Biochemist: A glutamate on a target helix, hydrogen-bonded to both a side chain and the backbone of our nanobody's CDR2, marks this site. The target is a RelE/ParE family toxin from Xenorhabdus.

Target sequence: MSNIRLTETAVRCLEDIESFNALRLSPQKAIKITESLLRESITAISDDPKRYRFNASLLDLGLFVRERLDIDRGYRVLYEIKDDLIYILLFLSTKQDLTDALYRHQILRSLQ

Starting nanobody: EVQLVESGGGLVQAGGSLRLSCVASGIMSFFLSPAWYRQPPGNERDWVATISIGLTLYADSVKGRFTVSRDNAKNTLYLQMNSLEPEDTATYYCWDDIFYIWGQGTLVTVSS

Structural biologist: That is target E18, numbering each chain sequentially rather than by an antibody scheme. Every structure and outcome here is computed, with nothing measured at the bench. Each design is compared with the baseline, the best so far, which is replaced only when beaten.

Biochemist: Binder I27 in CDR1 touches target R5. In CDR2, S52 bonds to target E18 and touches I31, while G54's backbone also bonds to E18. Would I27->Y, S52->N and G54->L be expected to raise or lower binding?

Structural biologist: Lower it sharply, most likely. No reliable bound arrangement emerges. Larger residues may crowd E18, but no single change can be blamed.

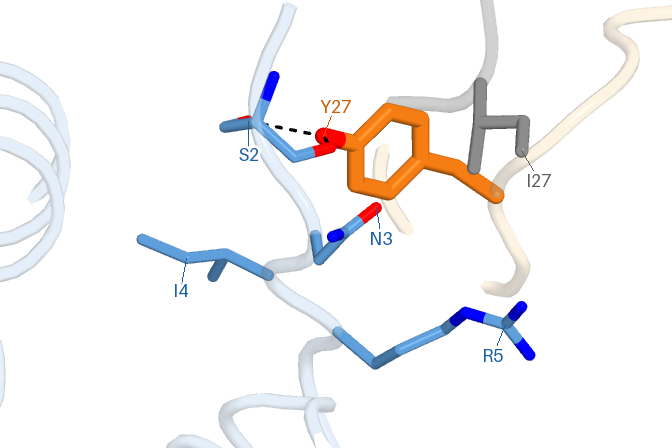
I27->Y near target S2, N3, I4 and R5, with the old side chain gray, the new one orange and target residues blue. Dashes in these pictures mark polar contacts in a single prediction; a bond that most other predictions lack is treated as absent in the text.

Biochemist: Binder Y100, in CDR3, lies against target R39 and hydrogen-bonds to it. Would Y100->G leave the modelled nanobody binding any differently?

Structural biologist: No, essentially no differently in the prediction. Glycine makes no lasting contact, and binder F99 leaves target M1, so the tyrosine apparently adds little overall.

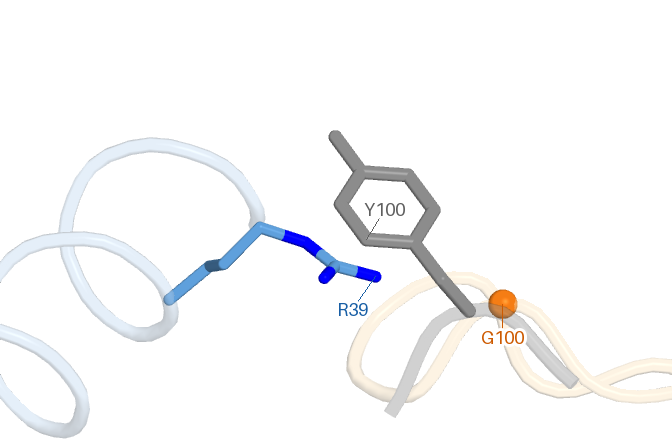
Y100->G beside target R39.

Biochemist: Binder G54 offers target E18 only its backbone. Would G54->A be expected to strengthen the grip?

Structural biologist: Yes, predicted binding strengthens, and this becomes the baseline. Alanine keeps the bond and rests against E18. Binder I53 and L55 gain target E18 and A22 respectively, though binder L57 loses Q28. The methyl probably fills a small gap and steadies the loop.

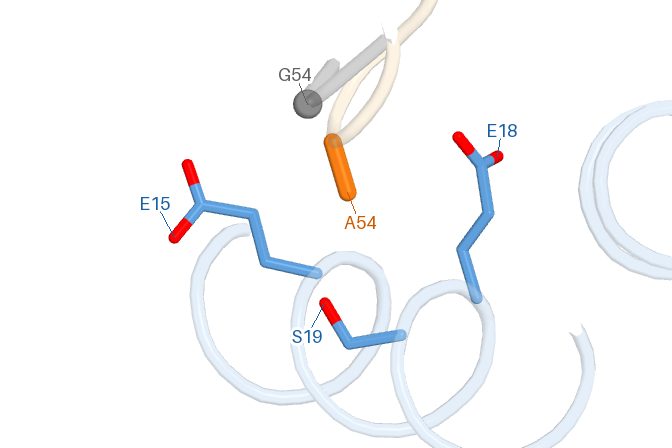
G54->A near target E15, E18 and S19.

Biochemist: Binder S52 bonds to target E18 and touches I31. How's computed binding affected by S52->T?

Structural biologist: Negatively, by a large predicted margin. Threonine keeps both contacts, but binder L55 loses target A22 and binder L57 loses P27. Perhaps its branched side chain nudges the loop out of place.

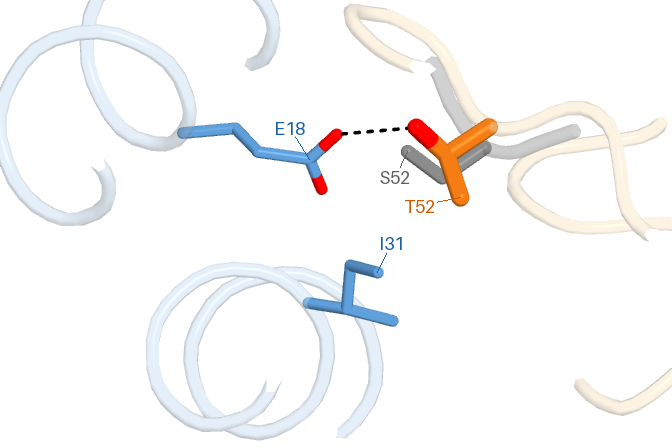
S52->T beside target E18 and I31.

Biochemist: Binder A54 sits on target E18, L55 covers A22, P27 and I31, and CDR3's I98 grazes E35 and R39. Are A54->G, L55->H and I98->L predicted to raise or lower binding?

Structural biologist: Neither; it would likely stay unchanged. Histidine hydrogen-bonds to E18 but gives up A22 and I31, while L98 meets target L38, R39 and I42. The gains may offset the lost contacts, including alanine's.

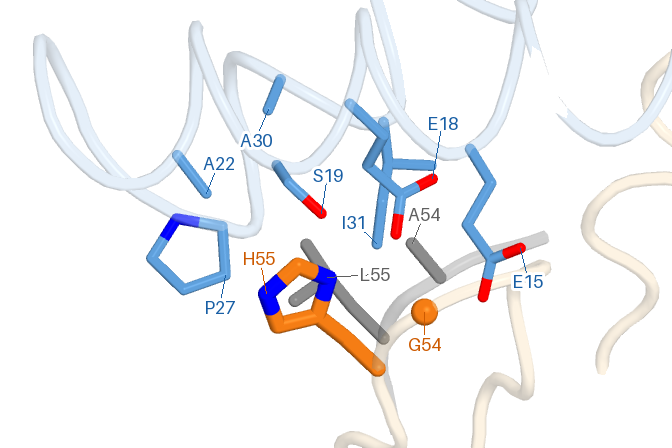
L55->H and A54->G near target E15, E18, S19, A22, P27 and I31.

Biochemist: Binder Y100 still leans on target R39. Would Y100->Q make any difference?

Structural biologist: Yes, it is predicted to bind more strongly, giving a new baseline. Glutamine keeps that contact, binder D97 forms a salt bridge with R39, and binder L57 regains target Q28. A flexible polar side chain may suit the arginine better than a ring or nothing.

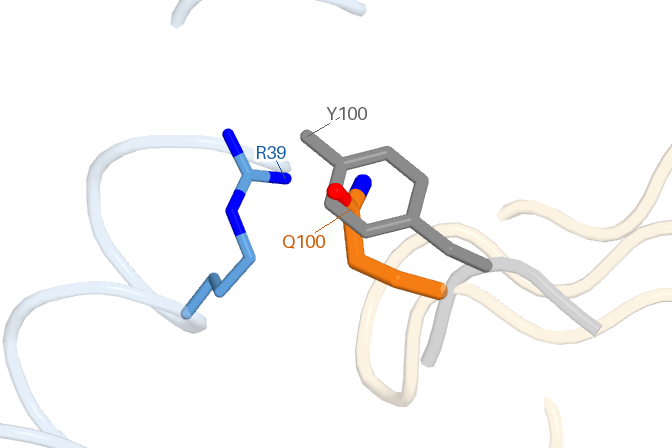
Y100->Q beside target R39.

Biochemist: Besides that salt bridge, binder D97 lies against the like charge of target E35. Would D97->A tighten the predicted hold?

Structural biologist: No, modelled binding stays roughly where it was. Alanine touches E35 and bonds to R39 through backbone, and binder S33 bonds to E35. Losing attraction and repulsion together may even out.

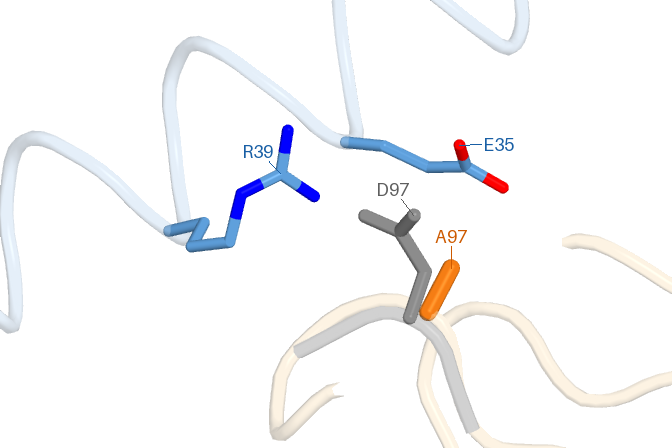
D97->A near target E35 and R39.

Biochemist: Binder S33 in CDR1 touches target E35, I53 touches V11, L14, E15 and E18, and D97 sits between E35 and R39. What do S33->I, I53->F and D97->A do to modelled binding?

Structural biologist: They improve it in the prediction, and all enter the baseline. I33 and A97 rest on E35. F53 extends to target T34 and L38, and both it and binder L55 gain backbone bonds to E18. The ring plausibly fills a hydrophobic patch between helices. D97->A was neutral alone, which points to the other changes without separating them.

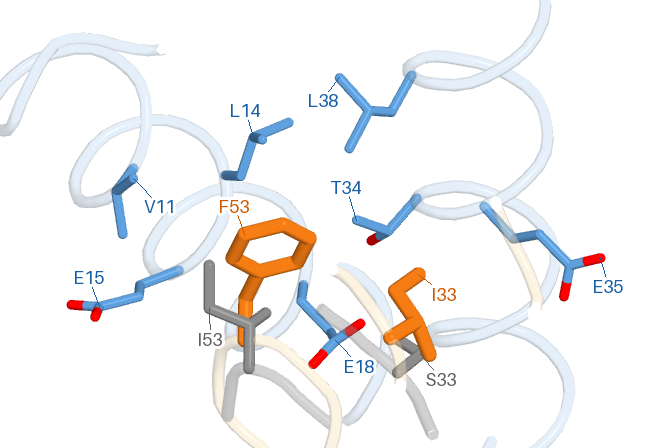
I53->F and S33->I near target V11, L14, E15, E18, T34, E35 and L38.

Biochemist: Binder M28 touches target S2 and I4, L32 touches L38, and Q100 touches R39. Would M28->G, L32->Y and Q100->R push predicted binding up or down?

Structural biologist: Neither, most likely. Glycine only grazes S2, tyrosine adds target L6 and I42, and arginine brings a like charge against R39. The wider contact may balance those costs.

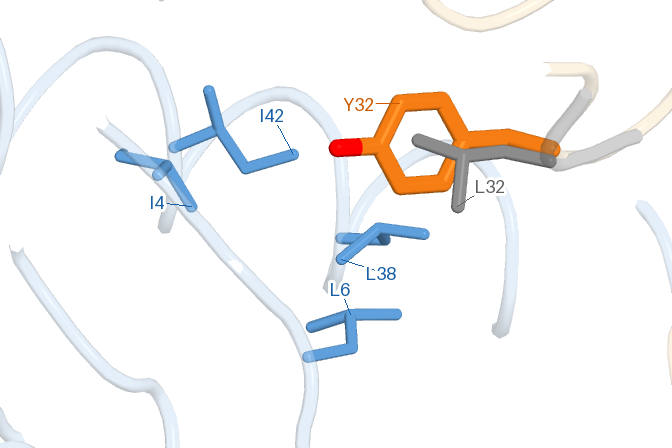
L32->Y near target I4, L6, L38 and I42.

Biochemist: Back at binder S52, with its bond to target E18 and contact with I31, would S52->G alter computed binding?

Structural biologist: No, essentially no change is expected. Glycine hardly reaches either, while binder T50 picks up I31. Given threonine's result, staying small seems to matter more than the hydrogen bond.

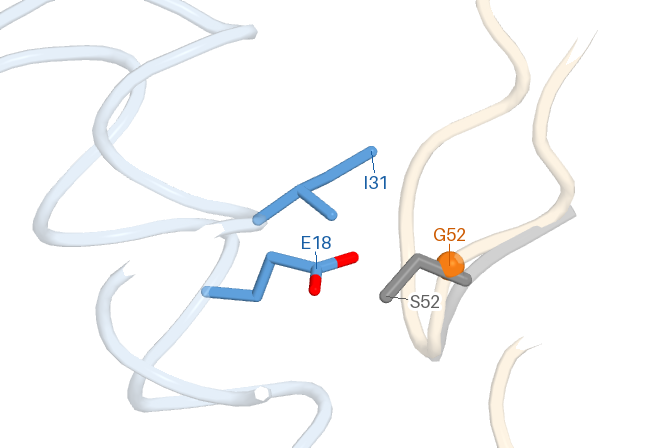
S52->G beside target E18 and I31.

Biochemist: Binder I33 touches target E35. L55 bonds to E18 through backbone and covers A22, P27 and I31, and L57 meets P27, Q28 and I31. Would I33->L, L55->P and L57->S be expected to strengthen the grip?

Structural biologist: No, the predicted grip is far weaker, with no dependable placement on the target. Proline lacks a backbone NH and could disrupt bonding to E18, while serine sheds hydrophobic surface, but the cause isn't isolated.

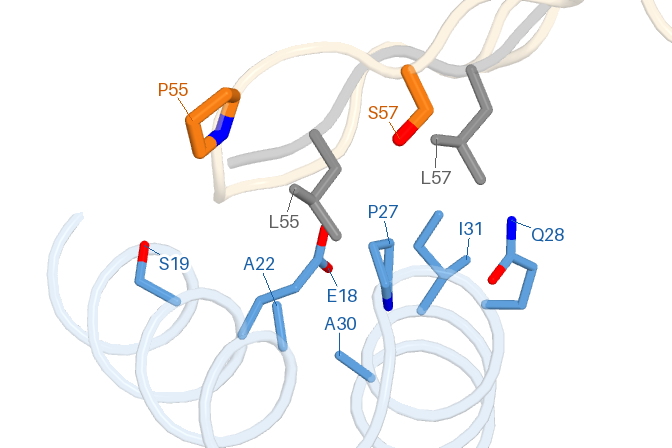
L55->P and L57->S near target E18, A22, P27, Q28 and I31.

Biochemist: With binder M28 on target S2 and I4, L32 on L38 and Q100 on R39, how's predicted binding affected by M28->G, L32->Y and Q100->E?

Structural biologist: It isn't, really, as modelled. Glycine skims target R5, tyrosine again adds L6 and I42, and glutamate forms a salt bridge with R39. Arginine fared similarly alongside the same changes, so charge at 100 seems unimportant.

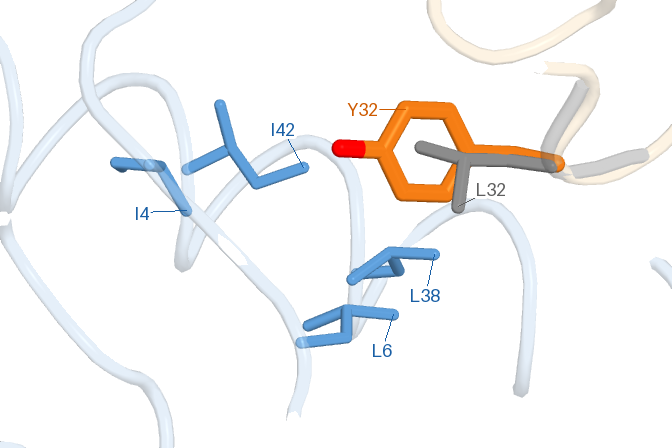
L32->Y alongside target I4, L6, L38 and I42.

Biochemist: Binder I27 now has no lasting contact, F30 brushes target I4, and L57 meets P27, Q28 and I31. Would I27->M, F30->Y and L57->P be expected to raise or lower binding?

Structural biologist: Neither; it likely holds level. Methionine grazes target S2, tyrosine bonds to I4's backbone and touches R5, and proline keeps only I31. CDR1's gains may compensate for CDR2's losses.

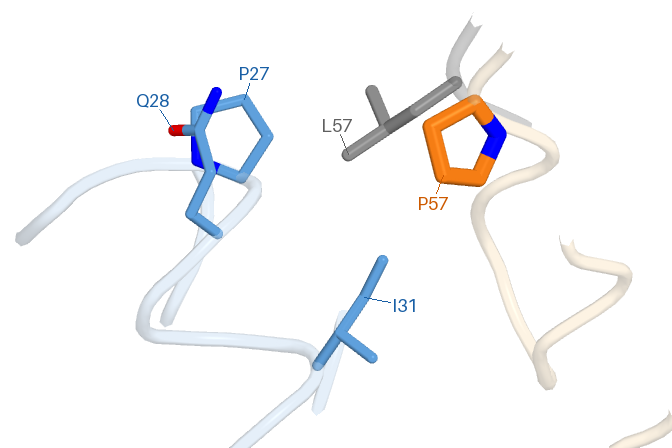
L57->P near target P27, Q28 and I31.

Biochemist: Would M28->G alone, removing the binder side chain on target S2 and I4, change modelled binding?

Structural biologist: No, the prediction is essentially the same. Glycine merely brushes S2 and R5, so methionine appears dispensable. That also suggests the earlier L32->Y designs had little loss here to offset.

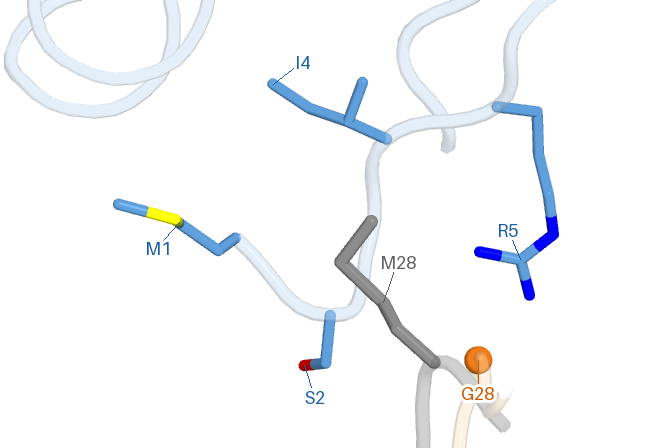
M28->G near target M1, S2, I4 and R5.

Biochemist: Binder M28 touches target S2 and I4, L32 touches L38, and L55 spans E18, A22, P27 and I31. Would M28->G, L32->Y and L55->H firm up the predicted grip?

Structural biologist: No, computed binding stays about level. Glycine skims R5 and tyrosine adds L6 and I42. Histidine gains a side-chain bond to E18 but drops A22 and I31, and binder F53 loses its E18 bond. It looks like an even exchange.

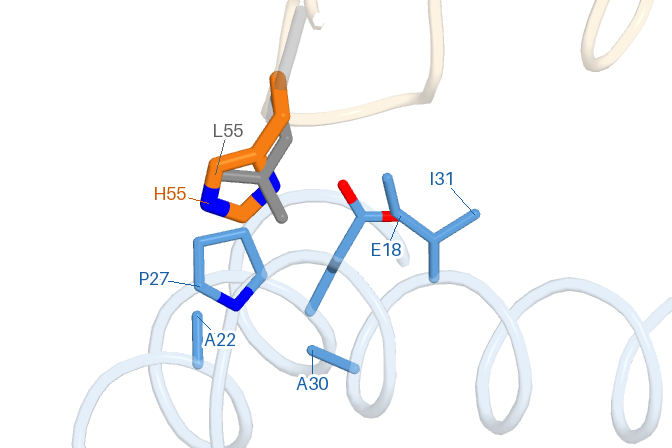
L55->H near target E18, A22, P27, A30 and I31.

Biochemist: Binder L57 lies across target P27, Q28 and I31. How's modelled binding affected by L57->V?

Structural biologist: Hardly at all, by prediction. The shorter valine loses Q28 but keeps P27 and I31, apparently enough hydrophobic contact.

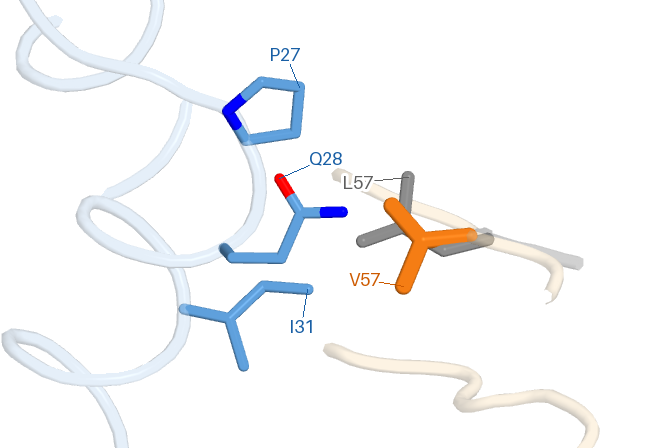
L57->V near target P27, Q28 and I31.

Biochemist: And on those same target residues, would L57->I be expected to raise or lower binding?

Structural biologist: Neither, most likely. Isoleucine keeps Q28 and I31 and loses P27. Valine, proline and isoleucine all retain I31, which may be what counts.

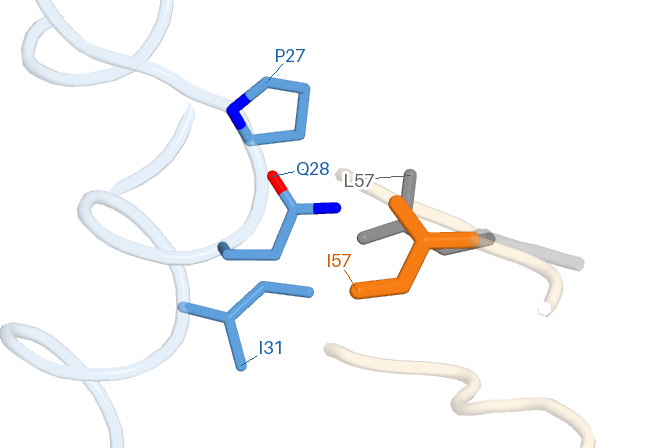
L57->I near target P27, Q28 and I31.

Biochemist: Which design comes out best overall?

Structural biologist: The one carrying S33->I, I53->F, G54->A, D97->A and Y100->Q. Its interface is modelled with confidence, and it is predicted to bind far better than the start.

Final nanobody: EVQLVESGGGLVQAGGSLRLSCVASGIMSFFLIPAWYRQPPGNERDWVATISFALTLYADSVKGRFTVSRDNAKNTLYLQMNSLEPEDTATYYCWDAIFQIWGQGTLVTVSS

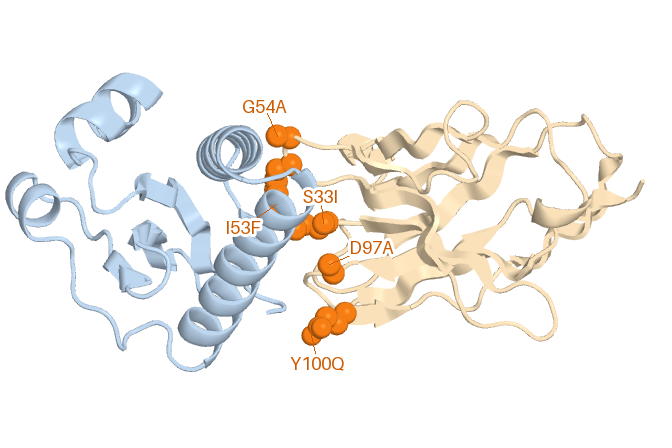
The whole final complex, with the target pale blue, the binder pale orange and side chains that differ from the start as orange spheres.

Biochemist: So what does this target want from a binder?

Structural biologist: The predictions favor CDR2 backbone bonds from positions 53 to 55 to target E18, with serine or glycine at binder 52 and alanine at 54. They favor phenylalanine at 53, over target V11, L14, T34 and L38, together with isoleucine at 33 against E35. Leucine at 55 and an aliphatic residue at 57 cover target I31 and its neighbors, though histidine at 55 is tolerated in combination.

Near target R39, they favor glutamine at binder 100, while salt bridges from 97 or 100 bring no clear benefit. Binder 28 needs no side chain. Avoid threonine at 52, and be wary of asparagine at 52, leucine at 54 or proline at 55, each seen only in a combination predicted to bind far worse.